# Antibody Fv variants against Cu-Zn superoxide dismutase from Protopolystoma xenopodis

Target (possibly a single domain): MVISFFGIGNARTLNATCVLISSDRQTPTGVIRIIHDPTSSCKFSLNGSVTGLSEGNHGFHIHNYGDLSQGCFSAGDHYNPLSLDHGALNDENKHLGDLGNIRADNRGVAIVQICDTQLSLSGEFSVLGRTIVVHKDPDDLGRGAESSKTTGNSGARLACCIIGTGTLRSSSSRTSTMSYLFFVYFFLGINQIRMYLC

Starting Fv, with heavy (H:) and light (L:) chains each numbered sequentially: VH: EVQLQQSGAELVRPGSSVKISCKGSGYTFTGNSMNWVKQRPGQGLEWIGQITTGAGFTNYNGKFKGKATLTADKSSSTAYMQLSSLTSEDSAVYFCASRSNGDDDYNEFWGQGTSVTVSS VL: DIVLTQSPASLTVSLGQRATISCRASESVIIDIFDDLHWYQQKPGQPPKLLIYRASNLDSGIPARFSGSGSRTDFTLTINPVEADDVATYYCQQSKDYPYTFGGGTKLEIK

Nothing here was measured: all structures and effects on binding are model predictions.

## L:D32->L + L:Y98->N

This variant is a far poorer predicted binder than the starting design and cannot be placed reliably on the target. Originally, L:D32 in CDR-L1 hydrogen-bonds to target S23 and the backbone of C72 and F73, which a leucine side chain cannot do. L:Y98 in CDR-L3 lies against target K136 and hydrogen-bonds to D137, a reach that asparagine may lack. Either loss could be responsible.

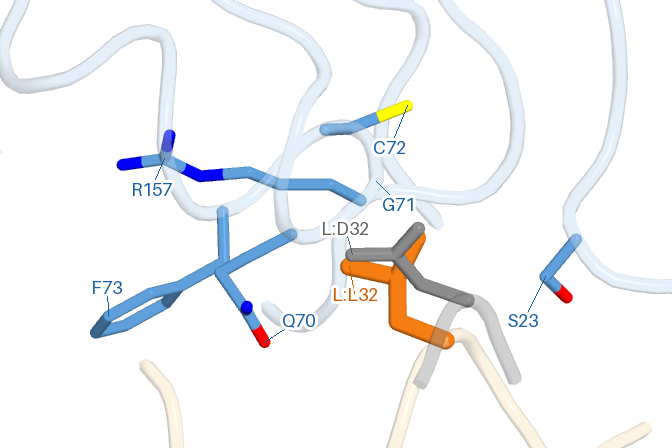
L:D32->L near target S23, C72 and F73, with the old side chain gray, the new one orange and target residues blue. Each close-up shows one of several predicted models, with close polar atoms joined by dashes; the description keeps to bonds found in a majority of the models.

## H:F57->Y + H:D105->S + L:F34->N

The modelled interface deteriorates sharply, leaving no trustworthy pose. In the starting design, H:F57 (CDR-H2) rests on target P138, H:D105 (CDR-H3) forms a salt bridge with K136 despite the nearby negative D137, and L:F34 (CDR-L1) packs against F73. The mutations add a hydroxyl, remove a charge and replace a ring with a small amide, and their effects cannot be separated.

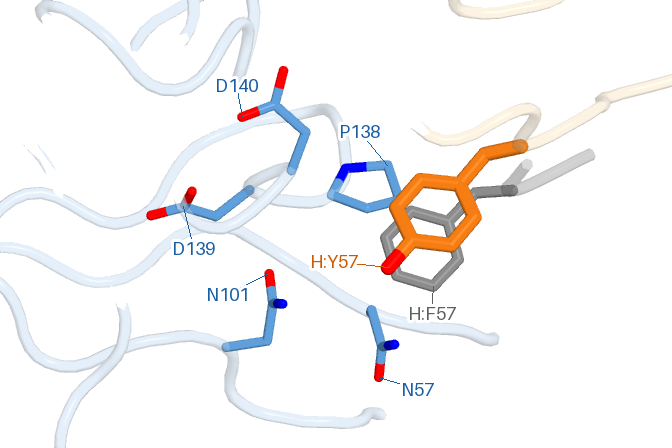
H:F57->Y with target N57, P138 and D140.

## H:G102->N + L:S95->A

The pair is predicted to be very harmful, and the binding mode becomes uncertain. H:G102 in CDR-H3 only grazes target S147 and N153, while L:S95 in CDR-L3 bonds to K136 through its backbone, which alanine retains. These contacts do not explain the result.

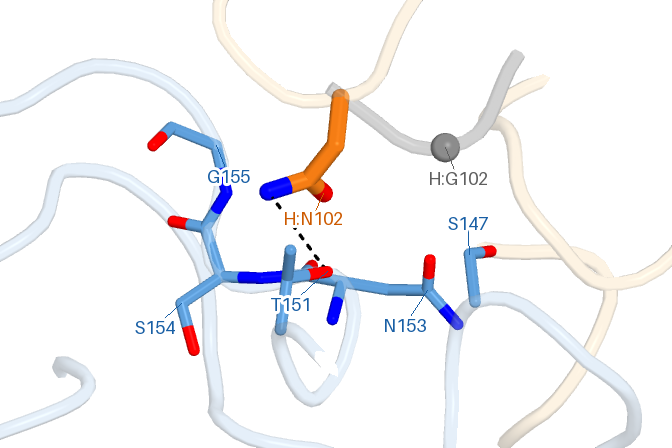
H:G102->N with target S147, N153 and G155.

## L:I31->Y + L:Y98->K

This variant is far inferior by the score, with no dependable placement. L:I31 in CDR-L1 makes nonpolar contact with target A156 and L158, where tyrosine may be too bulky. Lysine at L:98 would replace the ring lying against target K136 with a potentially repulsive positive charge.

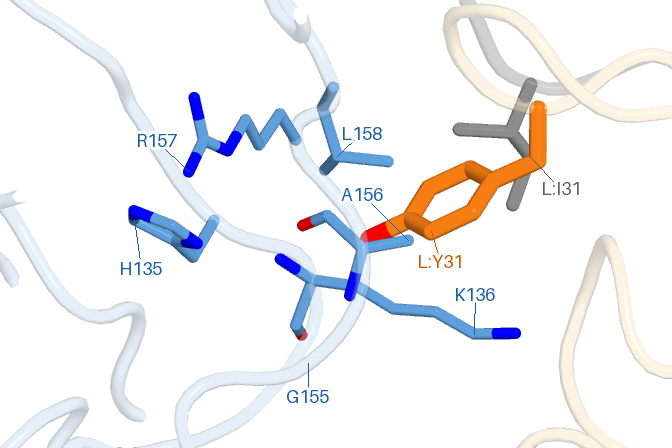
L:I31->Y, overlaid on the earlier design's pose, with target K136, A156 and L158.

## H:G31->A + L:F34->L

By the model, this variant is much less likely to bind, and its pose is unresolved. The backbone of H:G31 in CDR-H1 hydrogen-bonds to target S147 and N153, an arrangement that a methyl group might disturb. Leucine at L:34 stays hydrophobic but gives up the aromatic contact with target F73.

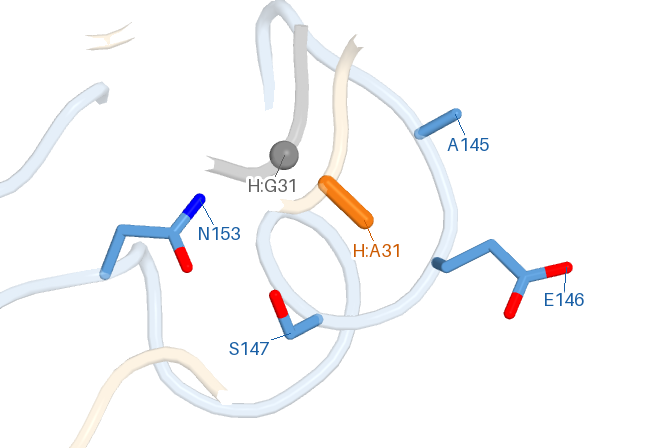
H:G31->A with target A145, S147 and N153.

## H:A55->S + L:D32->L + L:Y100->L

The result is a much poorer predicted binder, without a credible pose. H:A55 in CDR-H2 originally touches target D140, and L:Y100 in CDR-L3 both packs against and hydrogen-bonds to K136. The leucines remove side-chain hydrogen bonding at L:100 and, again, at L:32, a plausible but unisolated cause.

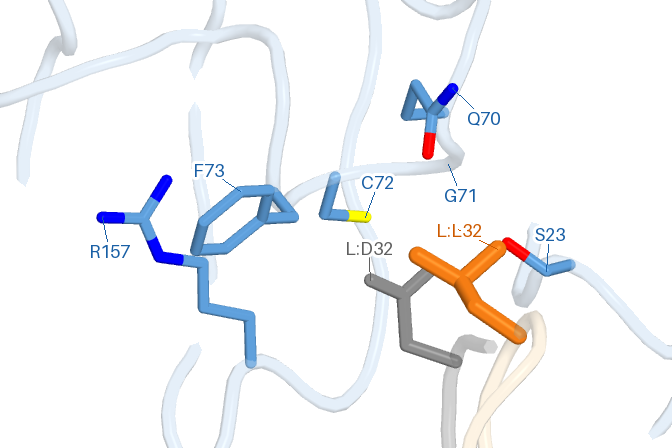
L:D32->L, overlaid on the earlier design's pose, with target S23, C72 and F73.

## H:G54->Y + H:A55->Y + H:G102->N

This variant is inferior by the score, so the starting design remains the best so far. In CDR-H2, H:G54 hardly reaches target R143, whereas H:Y54 lies against R143 and G144 and bonds to the R143 backbone. H:Y55 extends the alanine's contact with target D140 to L141 and R143, and H:D103 gains contact with G155. H:N102 finds no stable partner. The added contacts do not account for the decline, although losing two flexible glycines might strain the loops.

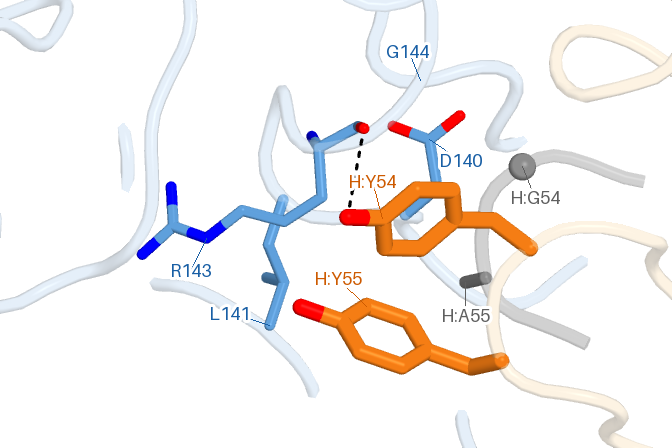
H:G54->Y and H:A55->Y with target D140, L141, R143 and G144.

## H:T52->W + H:G54->A + L:D36->E

The modelled interface improves, and this variant becomes the best design so far. H:T52 in CDR-H2 has no lasting target contact, but H:W52 reaches D137 and P138; a broad indole is well suited to covering a proline ring. H:A54 packs against target D140 and R143, which the glycine barely approaches or misses. H:D103 also gains hydrogen bonds to the backbone of target S154 and G155.

L:36 in CDR-L1 makes no steady contact as either acid. The new heavy-chain packing is therefore the likelier explanation, though no mutation is tested alone.

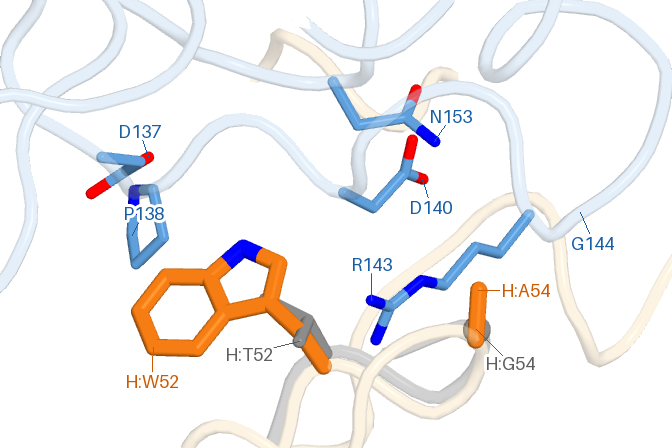
H:T52->W and H:G54->A with target D137, P138, D140 and R143.

## H:N32->Y + H:A55->L + H:D103->E

These mutations are predicted to be helpful, and all are carried forward. H:N32 in CDR-H1 only brushes target N153, while H:Y32 packs against E146. H:L55 keeps the contact with target D140 and adds the hydrophobic L141. In CDR-H3, H:D103 hydrogen-bonds to target T151 and the S154 and G155 backbone; the longer H:E103 trades these bonds for a salt bridge with R157.

Elsewhere, H:N101 gains packing on target N153 and a backbone-to-backbone bond with G155, and H:F57 reaches target N57. H:T28 loses contact with target E146. H:D105 loses both its salt bridge to K136 and its unfavorable proximity to D137, so that bridge appears dispensable here.

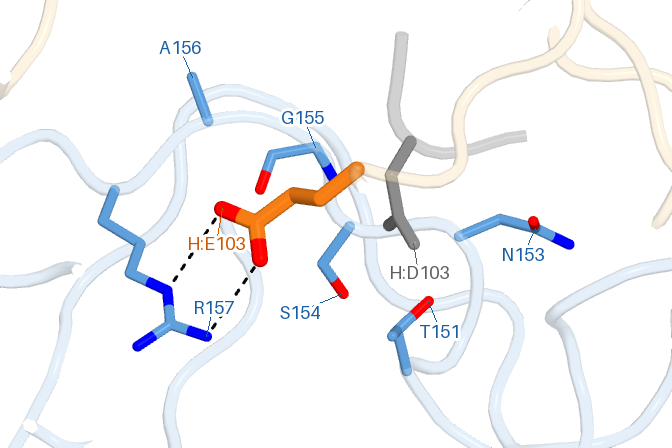
H:D103->E with target T151, S154, G155 and R157.

## H:G31->Y + H:W52->H + H:N101->D

This variant is far less likely to bind, by the model, than the best design so far. H:Y31 packs along target A145 to S147 and bonds to the backbone there, where glycine now makes only glancing contact. However, H:H52 scarcely touches target P138, giving up the tryptophan's packing. H:D101 gains a salt bridge to target K136 but loses the asparagine's bonds to D137 and G155 and places a negative charge beside D137. H:Y32, H:L55 and H:E103 also lose contacts. Reduced packing and charge repulsion may outweigh the gains.

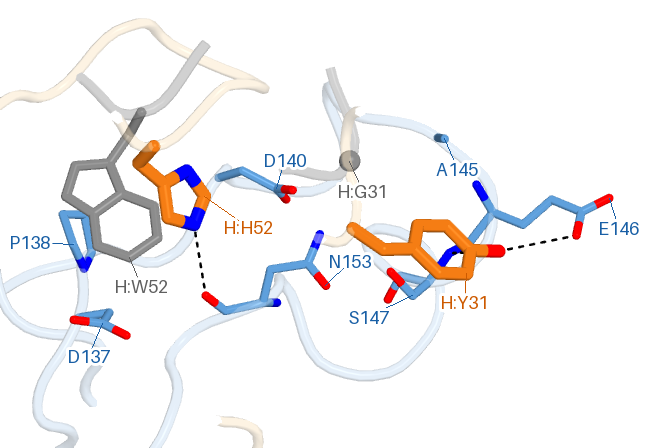
H:G31->Y and H:W52->H with target D137, P138, E146 and S147.

## L:S95->G + L:Y98->I

The pair is predicted to be harmless but offers no clear gain, and it is not kept. L:G95 makes a backbone hydrogen bond to target K136, which the serine by now barely contacts. L:I98 loses the tyrosine's packing on target S54, and H:E103 slips off G155. The changes may offset each other; in this background, tyrosine at L:98 seems replaceable.

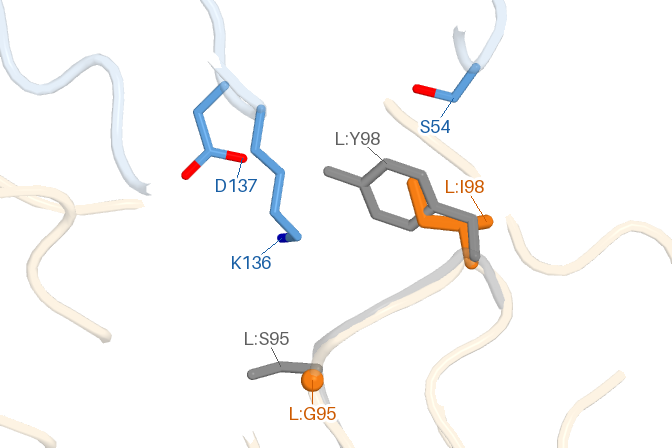
L:S95->G and L:Y98->I with target S54, K136 and D137.

## H:F57->L + L:D32->N

The modelled interface deteriorates severely, and no reliable pose emerges. Leucine removes the ring that H:F57 sets against target N57 and P138. Asparagine preserves the size of L:D32 but not its charge, which may matter because a carboxylate is a strong acceptor for backbone amides such as those of target C72 and F73. Either mutation could be the cause.

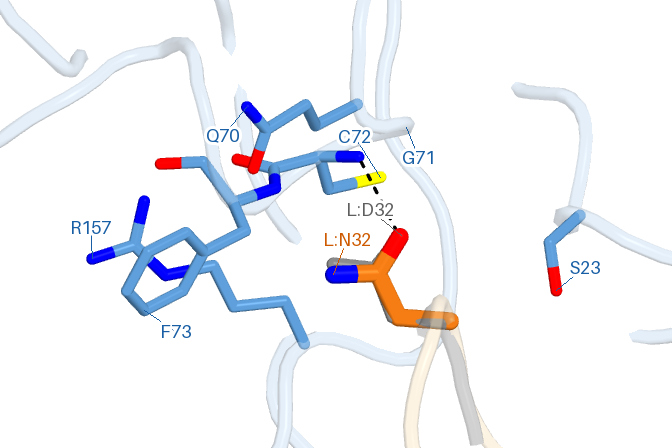
L:D32->N with target S23, G71, C72 and F73.

## H:G31->R + H:G102->R

This variant is a far poorer predicted binder whose placement is uncertain. Both glycines sit at the edge of contact with target N153, and H:G31 also skirts A145 and E146. Two long, positive side chains may crowd this region or alter the loops, despite the nearby acidic E146.

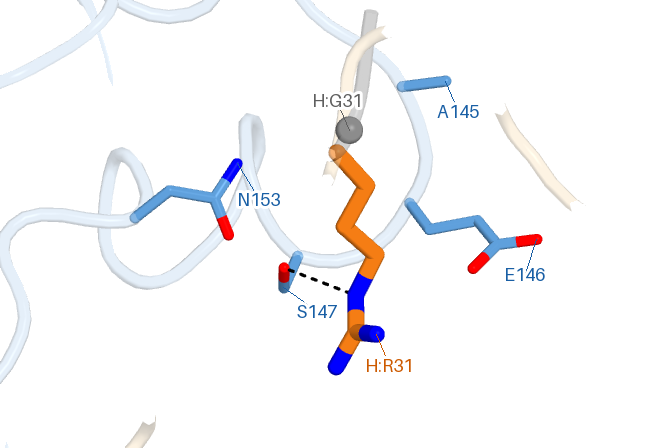
H:G31->R with target A145, E146 and N153.

## H:G31->D + L:D59->A

This variant is superior by the score and becomes the best design so far. Where glycine barely makes contact, H:D31 hydrogen-bonds to the backbone of target A145, E146, S147 and S148, and to N153. A short carboxylate suits backbone amides at the start of a helix, here at S147, and this apparently outweighs the like charges of target D140 and E146.

H:T28 now packs against and bonds to target E146, and H:L55 reaches R143, while H:Y32 loses E146 and H:E103 loses G155. L:59 in CDR-L2 has no steady target contact before or after, so H:D31 is the probable, though unisolated, source of the gain.

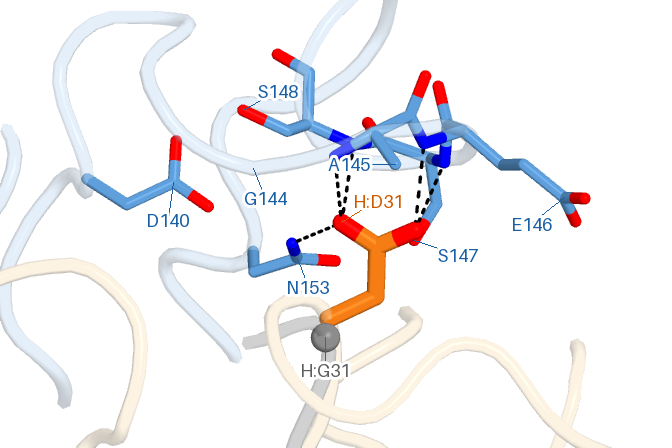
H:G31->D with target A145, E146, S147, S148 and N153.

## H:T28->M + H:E103->L + L:K96->Q

The combination is predicted to be strongly harmful, with no convincing pose. Methionine lacks the hydroxyl that suits H:T28 (CDR-H1) to bonding with target E146, and leucine cannot maintain the salt bridge from H:E103 to R157. L:K96 in CDR-L3 only skims target D24 and K136, making the lost heavy-chain interactions the more obvious suspects.

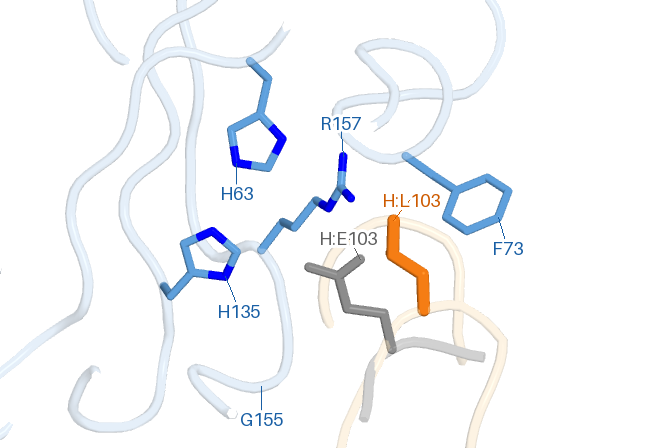
H:E103->L, overlaid on the earlier design's pose, with target F73, G155 and R157.

## Final design

The best design overall carries H:G31->D + H:N32->Y + H:T52->W + H:G54->A + H:A55->L + H:D103->E + L:D36->E + L:D59->A. It is a far better predicted binder than the start, with a confidently modelled interface.

Final sequence: VH: EVQLQQSGAELVRPGSSVKISCKGSGYTFTDYSMNWVKQRPGQGLEWIGQIWTALGFTNYNGKFKGKATLTADKSSSTAYMQLSSLTSEDSAVYFCASRSNGEDDYNEFWGQGTSVTVSS VL: DIVLTQSPASLTVSLGQRATISCRASESVIIDIFDELHWYQQKPGQPPKLLIYRASNLASGIPARFSGSGSRTDFTLTINPVEADDVATYYCQQSKDYPYTFGGGTKLEIK

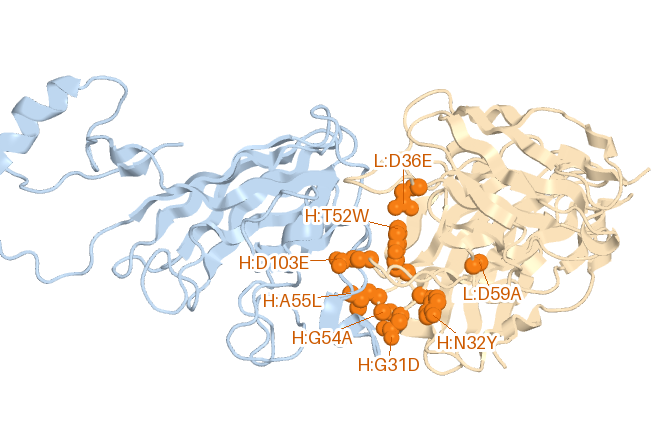
The final complex, with the target pale blue, the binder pale orange and side chains that differ from the start as orange spheres.

## What the predictions favor against this target

Because mutations always come in groups, preferences at single positions are inferences. On the heavy chain, the predictions favor short polar groups at target A145 to S148: aspartate at H:31 for the backbone and threonine at H:28 for E146. Target D137 to R143 suits nonpolar packing, with aromatic rings at H:52 and H:57, alanine at H:54 and leucine at H:55. In CDR-H3, they favor neutral asparagine at H:101 near target N153 and G155, and glutamate at H:103 to reach R157.

On the light chain, they favor keeping L:D32 against the backbone of target C72 and F73, L:I33 and L:F34 on F73, L:I31 on A156 and L158, and L:Y100 bonded to K136. L:95 and L:98 appear more tolerant.

Changes to avoid, each seen only in poorer predicted binders, include neutralizing L:D32, replacing H:F57, L:F34 or H:G102, and putting alanine, tyrosine or arginine at H:31. Paired tyrosines at H:54 and H:55 and an acid at H:101 are also disfavored, despite the new contacts they make.